# Shaping a minibinder for a MarR-type protein

The target is an HTH marR-type domain-containing protein, from a family of helix-turn-helix transcriptional regulators. Its site is almost entirely helical, with aromatic and aliphatic side chains interspersed with polar and charged ones.

Target sequence: MTRTYKEVINEMNRAYTELYILLFQDLKDEFGLTGQQESMLFHINLNENTTANHIATTFNISKSAVSQVLSKLEKQKMISKQVNPNNKREYFLTLGPNGSKYIERLSELDDVLIEKYFSKIDIEALQQMTDTLTKINKVILEEKQKALDCNE

The starting binder has 65 residues in three helices: MLTEEEKEEVFKEYLISLGKVIEKAKKKGYSLTQTMIFAYRLLEIYRKIIEEGEEVDFEEYLNYV

Predicted starting complex, target first:
């Protein structure tokens, strides 16, 4: 039976959704973070002594939008604020107790994915997935360039 | 309601944006699971466009990666 490209693509998306649920549902049930909350939490984890102003600049969003998300994260104890000793009107942002727990849970899952799950899959199969996506992107970019060349 | 041609174009943009998400997450030093979370949020945006007709810009989402 020959499957269509649409059927294969839908199967790929469904498989990724199932994988995401298998890996992350417990974290979602426990912490319930929005995408914006996750993005800022991950930024704070990677950027020692970051500030609300730095986040606003980095994400290209308003200080008000940043403040709203940070307030929710602070109430959930995902982040903490520490007064900048060199500028008392500014706060450095760090992980709070629940933020540290969340990041630790993700780090443990990173280890499990690599050591227990992906290690049982042929590495050539994993490489083939990467090569296929790269090839698809190249085809799409080439078709868009042809359309531009025709309009010049 | 999107036409089939419009859905195909949204899918192409989704794939290009997925590549951008992965590349940006790598450059910033995000872990494997963090990158998978960003990729899944992009898939959710794609579904809302296809299934619900929402007007959401993939490029706006990339600012949060």
């Amino acid at each position: 039976m020959t499957r269509t490209y649409k059927e294969v693509i839908n199967e790929m998306n469904r498989a990724y959704t199932e994988l995401y649920i298998l890996l992350f549902q417990d974290l979602k049930d426990e912490f319930g973070l929005t995408g914006q909350q996750e993005s800022m939490l991950f930024h704070i984890n990677l950027n020692e002594n970051t500030t609300a102003n730095h986040i606003a600049t980095t994400f290209n969003i308003s200080k008000s939008a940043v403040s709203q998300v940070l307030s929710k994260l602070e109430k959930q104890k995902m982040i903490s604020k520490q007064v900048n000793p060199n500028n008392k009107r500014e706060y450095f942002l760090t992980l709070g107790p629940n933020g540290s727990k969340y990041i630790e849970r993700l780090s443990e899952l990173d280890d499990v994915l690599i050591e227990k799950y992906f290690s049982k899959i042929d590495i050539e199969a994993l490489q083939q997935m990467t090569d296929t996506l790269t090839k698809i992107n190249k085809v799409i970019l080439e078709e868009k360039q042809k359309a531009l060349d025709c309009n010049e | 309601m999107l036409t089939e041609e419009e859905k195909e174009e949204v899918f192409k943009e989704y794939l290009i944006s997925l590549g951008k998400v992965i590349e940006k997450a790598k450059k910033k030093g995000y872990s494997l699971t963090q990158t998978m979370i960003f990729a899944y949020r992009l898939l959710e945006i794609y579904r809302k466009i296809i299934e619900e007709g929402e007007e959401v810009d993939f490029e706006e989402y990339l600012n949060y990666v």

All structures and effects on binding described here are computed predictions, not laboratory measurements.

## Y to V at position 30

The binder's Y30, in the loop before helix 2, rests against target F42 and L46. Changing it to V makes predicted binding much weaker. No reliable pose emerges, perhaps because valine is too short to cover this hydrophobic patch.

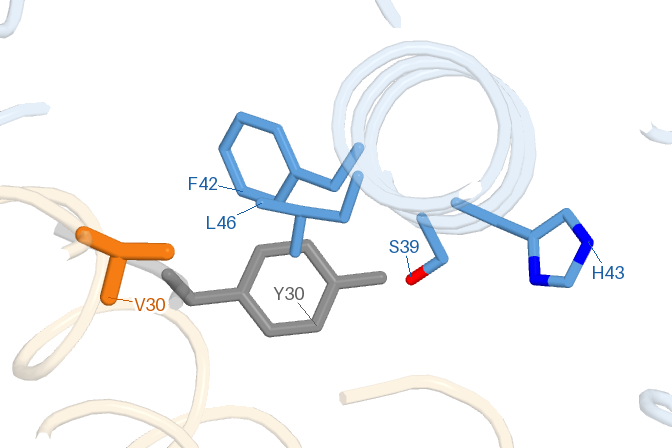
Y to V at position 30 near target F42 and L46, with the old side chain gray, the new one orange and target residues blue. Dashes in these pictures mark polar contacts in a single prediction; the text goes by what most predictions agree on, which may be fewer bonds.

## Y to T at position 64

In helix 3, the binder's Y64 touches target Q36, F59 and I61 and hydrogen-bonds to Q36 and, through its backbone, S39. With T here, predicted binding is improved, and this becomes the working design. Threonine keeps only the F59 contact, while binder I37 gains target Y20. Removing the ring may let helix 2 settle differently.

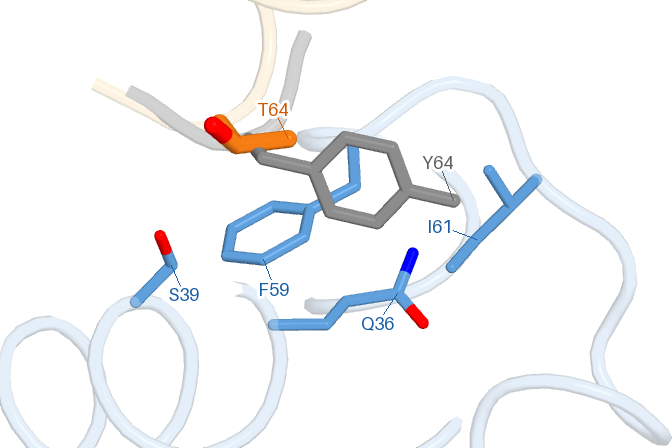
Y to T at position 64, with target Q36, S39, F59 and I61.

## E to I at position 8, L to F at position 43

Binder E8 has no steady partner, and L43 lies against target N13. Together these substitutions reduce predicted binding. I8 finds no partner either. F43 reaches target Y16, but binder M36 loses its backbone hydrogen bond to that residue, so the ring may crowd helix 2.

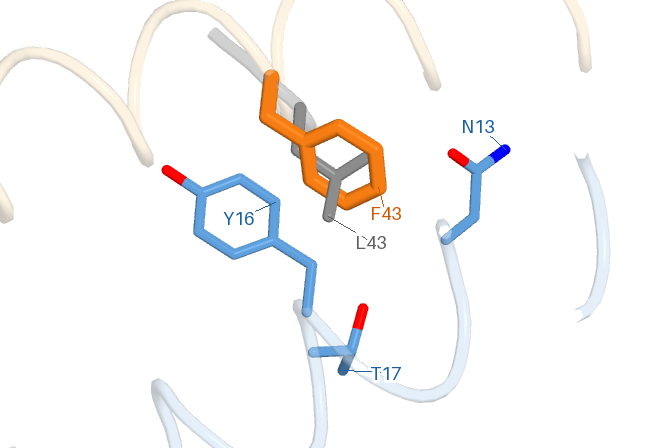
L to F at position 43, with target N13, Y16 and T17.

## K to E at position 26

Binder K26, in helix 1, makes no lasting target contact. Reversing its charge sharply reduces predicted binding. E26 makes none either, though binder E13 loses its salt bridge to target K144. The local contacts do not explain so large an effect.

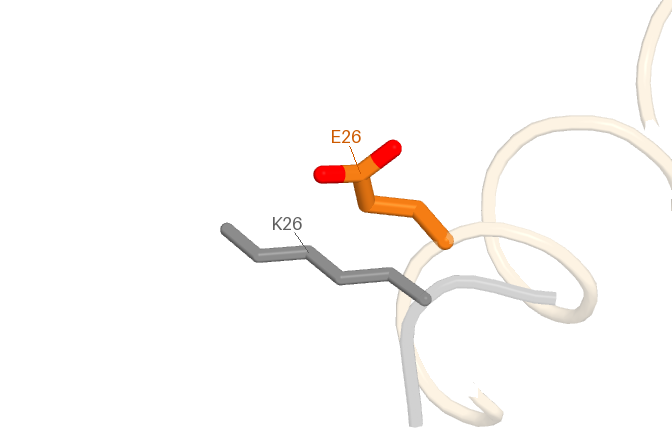
K to E at position 26, with no target residue close enough to draw.

## L to S at position 43, R to M at position 47

On helix 2, binder L43 touches target N13 and R47 hydrogen-bonds to target T17. Predicted binding is weaker with S and M in their places. Neither holds a steady contact, probably because serine is short and methionine lacks arginine's hydrogen-bond donors.

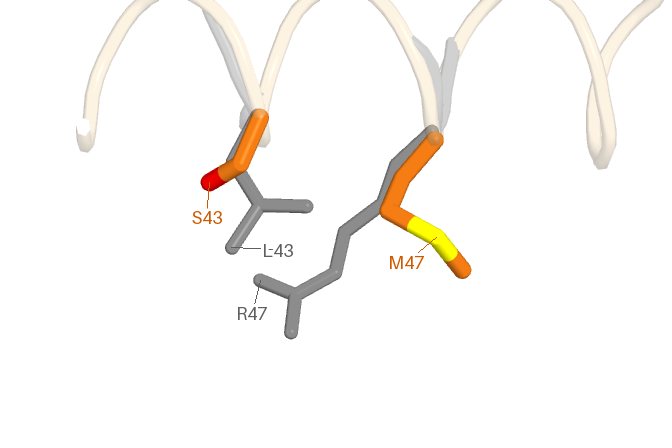
L to S at position 43 and R to M at position 47, with the old binder overlaid on the new pose and no target residue close enough to draw.

## L to Y at position 32, L to T at position 43

Binder L32 nestles against target L113 and F118, its backbone hydrogen-bonded to D110, while L43 meets N13. This design has far weaker predicted binding. The pose shifts, Y32 loses its partners and T43 moves to target T17. A bulky, hydroxyl-bearing ring may fit the hydrophobic patch poorly, though either substitution could contribute.

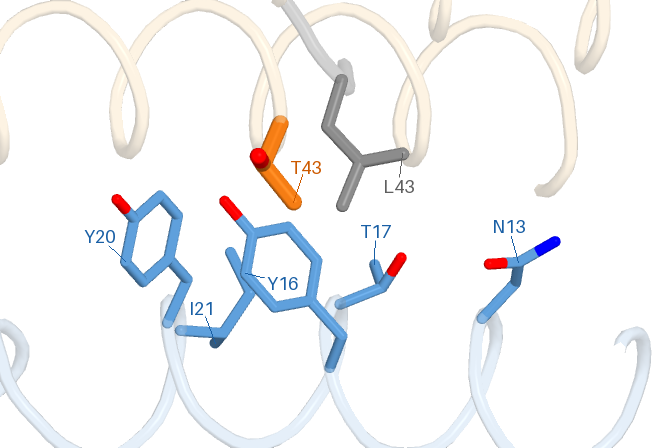
L to T at position 43, with target N13, Y16, T17 and Y20.

## I to L at position 37

Binder I37 sits among target Y20, F24, F42 and L106. Substituting its isomer L greatly reduces predicted binding. Leucine trades Y20 for E38, and the backbone hydrogen bonds from binder L32 and M36 to the target disappear. The pocket seems sensitive to where the side chain branches.

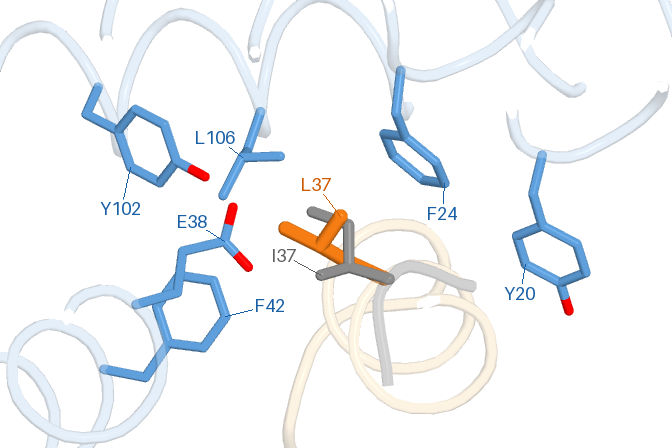
I to L at position 37, with target Y20, F24, E38, F42 and L106.

## Y to D at position 40, L to F at position 43

Binder Y40 spans target Y16, T17 and Y20, with L43 alongside at N13. The pair of substitutions leaves predicted binding much weaker. F43 retains N13 and D40 retains both tyrosines, but D40 and binder R47 lose hold of T17. A small charged group is probably a poor stand-in for a ring here, although F43 may share the cost.

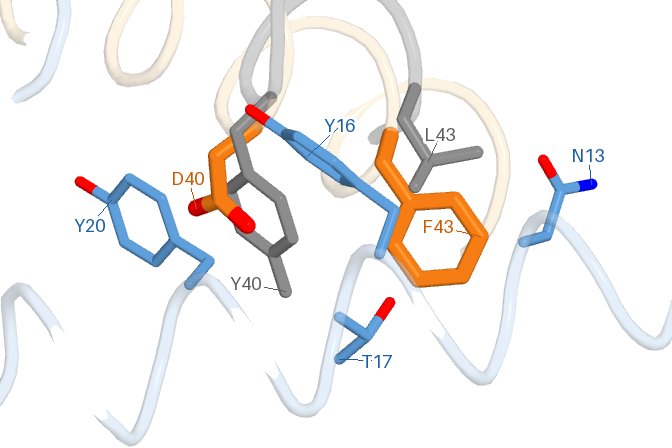
Y to D at position 40 and L to F at position 43, with target N13, Y16, T17 and Y20.

## L to F at position 32, R to D at position 47

Binder L32 contacts target D110, L113 and F118, and R47 bonds to T17. Predicted binding is strongly reduced in this design. F32 keeps the hydrophobic contacts but not the backbone bond to D110, and D47 has no steady partner. Either lost hydrogen bond could matter.

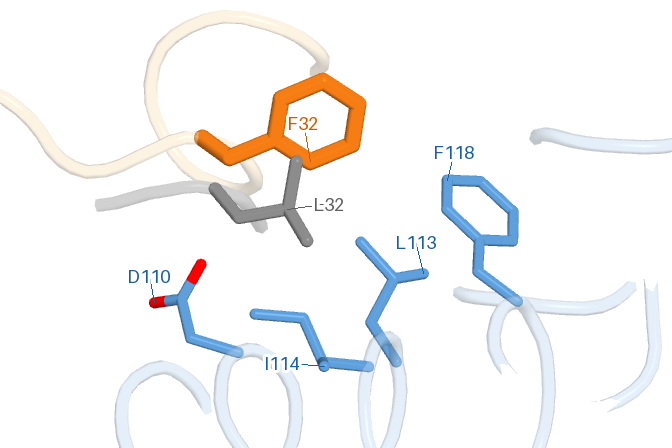
L to F at position 32, with target D110, L113 and F118.

## E to D at position 8, R to N at position 41

Binder E8 lacks a steady contact, while R41 lies against target G35 and forms a salt bridge with E38. Shortening both gives stronger predicted binding, and both substitutions enter the working design. D8 forms a salt bridge with target K6, and N41 hydrogen-bonds to E38. Shorter side chains may make these polar contacts with less loss of freedom, but their separate contributions are unknown.

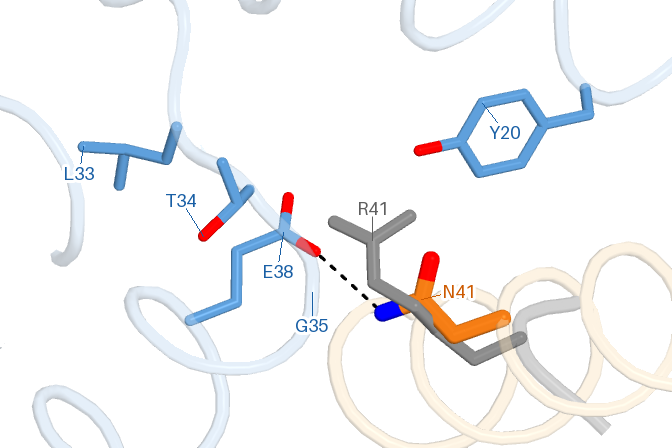
R to N at position 41, with target G35 and E38.

## L to V at position 15, F to H at position 38

Binder L15 grazes target I140, and F38 leans on S39 and F42. With V and H, predicted binding is reduced. V15 packs against I140 and H38 keeps the same partners, so the contacts offer no clear cause. Histidine's polarity may suit F42 less well.

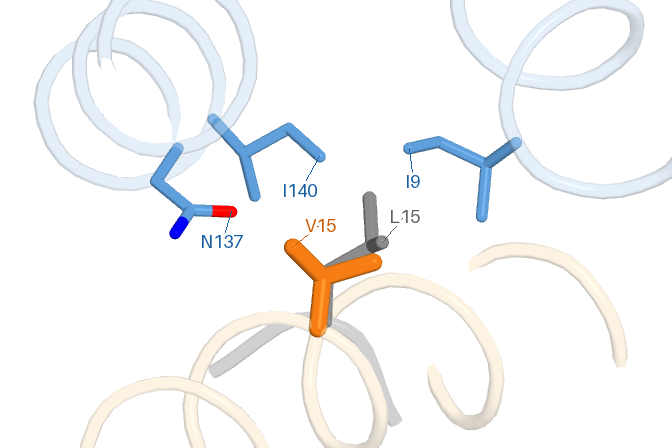
L to V at position 15, with target I9, N137 and I140.

## F to Y at position 11, Y to F at position 46

Binder F11 lies against target K6 and I9, whereas Y46 has no steady target contact. Predicted binding is improved, and the working design takes both substitutions. Y11 adds a hydrogen bond to target N10, F46 brushes N13, and binder Y14 and L15 gain contact with I9. The new hydroxyl plausibly helps seat helix 1, though F46 may also contribute.

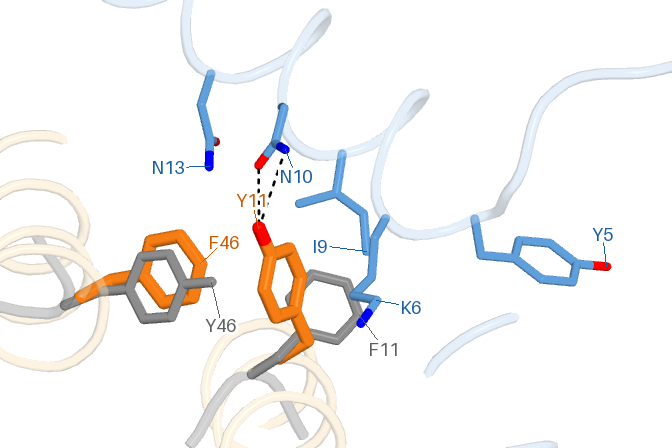
F to Y at position 11 and Y to F at position 46, with target K6, I9, N10 and N13.

## I to M at position 37, Y to F at position 40

Binder I37 occupies the pocket around target F24, F42 and L106, and Y40 covers Y16, T17 and Y20. Changing both makes predicted binding far weaker, and no trustworthy pose is found. Given the earlier leucine result, unbranched methionine is a suspect, but the missing hydroxyl at 40 could matter too.

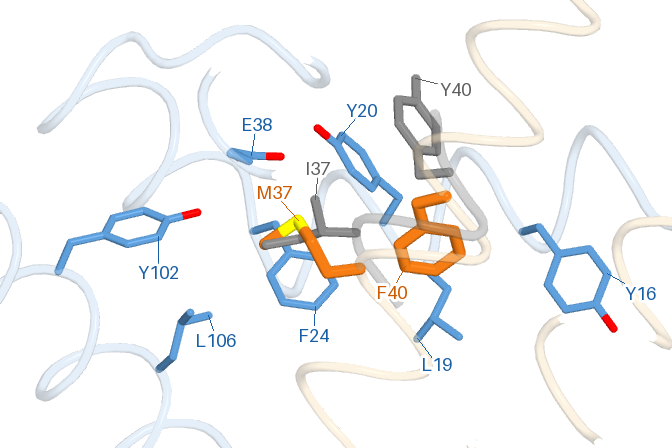
I to M at position 37 and Y to F at position 40, with target Y16, Y20, F24 and L106.

## R to F at position 47, T to L at position 64

Binder R47 hydrogen-bonds to target T17, while T64 now hydrogen-bonds to S39 and touches F59. These two hydrophobic substitutions greatly reduce predicted binding. F47 only skims T17, and L64 touches Q36 and F59, bonding to S39 through its backbone. Losing the polar side chains is a likely cause, though their effects cannot be separated.

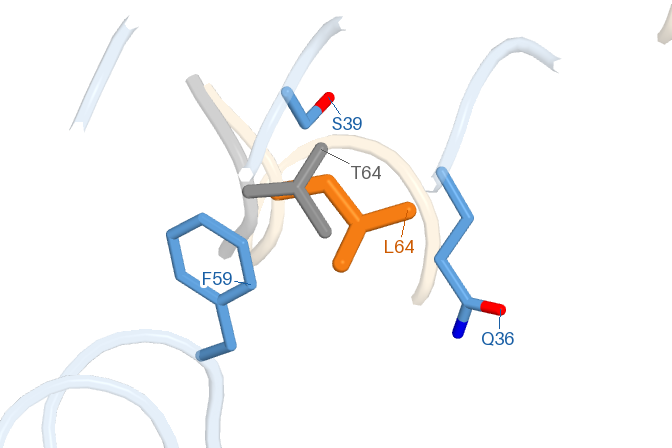
T to L at position 64, with target Q36, S39 and F59.

## L to I at position 43

Binder L43 rests on target N13. With I alone substituted, predicted binding is essentially unchanged, and the working design keeps L. Isoleucine adds target Y16 while a few contacts elsewhere fade, suggesting that this position tolerates different branching.

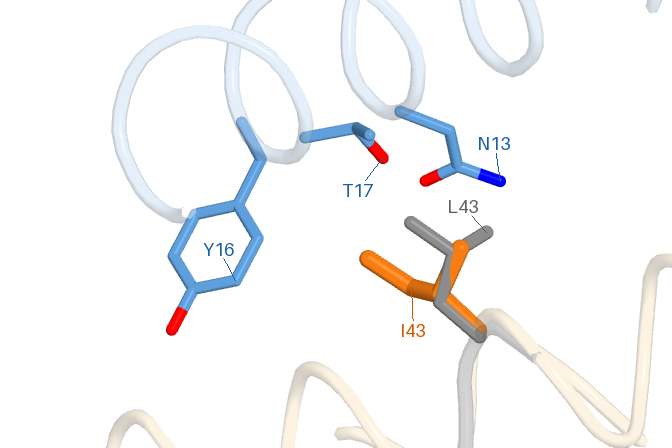
L to I at position 43, with target N13, Y16 and T17.

## L to N at position 43

The same leucine, beside target N13, now becomes N. Predicted binding is weaker. The N13 contact persists without a new hydrogen bond, and binder M36 loses target L19 and L23. Despite its polar neighbour, this position seems to prefer an aliphatic side chain.

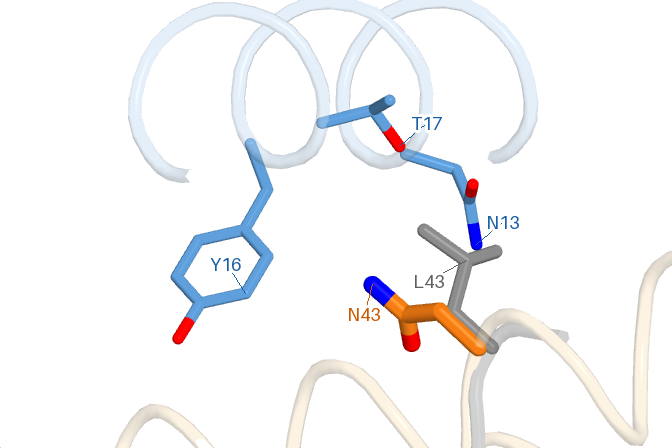
L to N at position 43, with target N13, Y16 and T17.

## K to I at position 12, Y to F at position 30

Binder K12 lies against target I140, and Y30 against F42 and L46. Predicted binding stays about the same, and neither substitution is kept. I12 lightly touches I140 and K144, and F30 retains both partners. Read alongside valine, this suggests that the ring at 30 matters more than its hydroxyl.

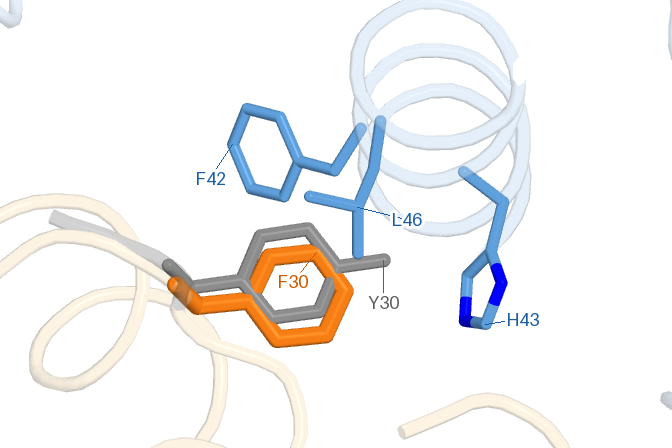
Y to F at position 30, with target F42, H43 and L46.

## What the target asks of a binder

The best design carries D8, Y11, N41, F46 and T64. Its predicted binding is much stronger than at the start, and its interface is modelled with confidence.

Final sequence: MLTEEEKDEVYKEYLISLGKVIEKAKKKGYSLTQTMIFAYNLLEIFRKIIEEGEEVDFEEYLNTV

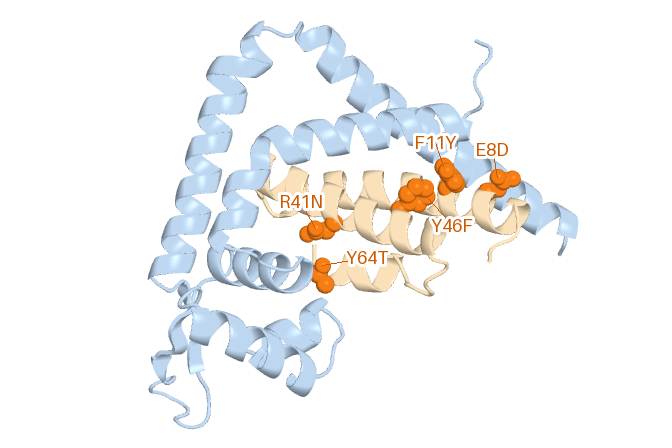
The final complex, with the target pale blue, the binder pale orange and substituted side chains as orange spheres.

The predictions favor a closely fitted hydrophobic centre on the binder: a ring at 30 against target F42 and L46, isoleucine at 37 among Y20, F24, F42 and L106, and leucine or isoleucine at 43. Binder S31, L32 and T33 hydrogen-bond to target D110, while M36 lies against Y16, L19, L23 and F24. Keeping binder L32, F38, Y40 and R47 also looks favorable, though each was changed only in combination.

Around that centre, the predictions favor threonine at 64 and, on the evidence of paired substitutions, D8 toward target K6, Y11 toward N10 and N41 toward E38. They argue against valine at 30, leucine at 37, small polar residues at 43 and glutamate at 26, even though that last position makes no steady contact with the target.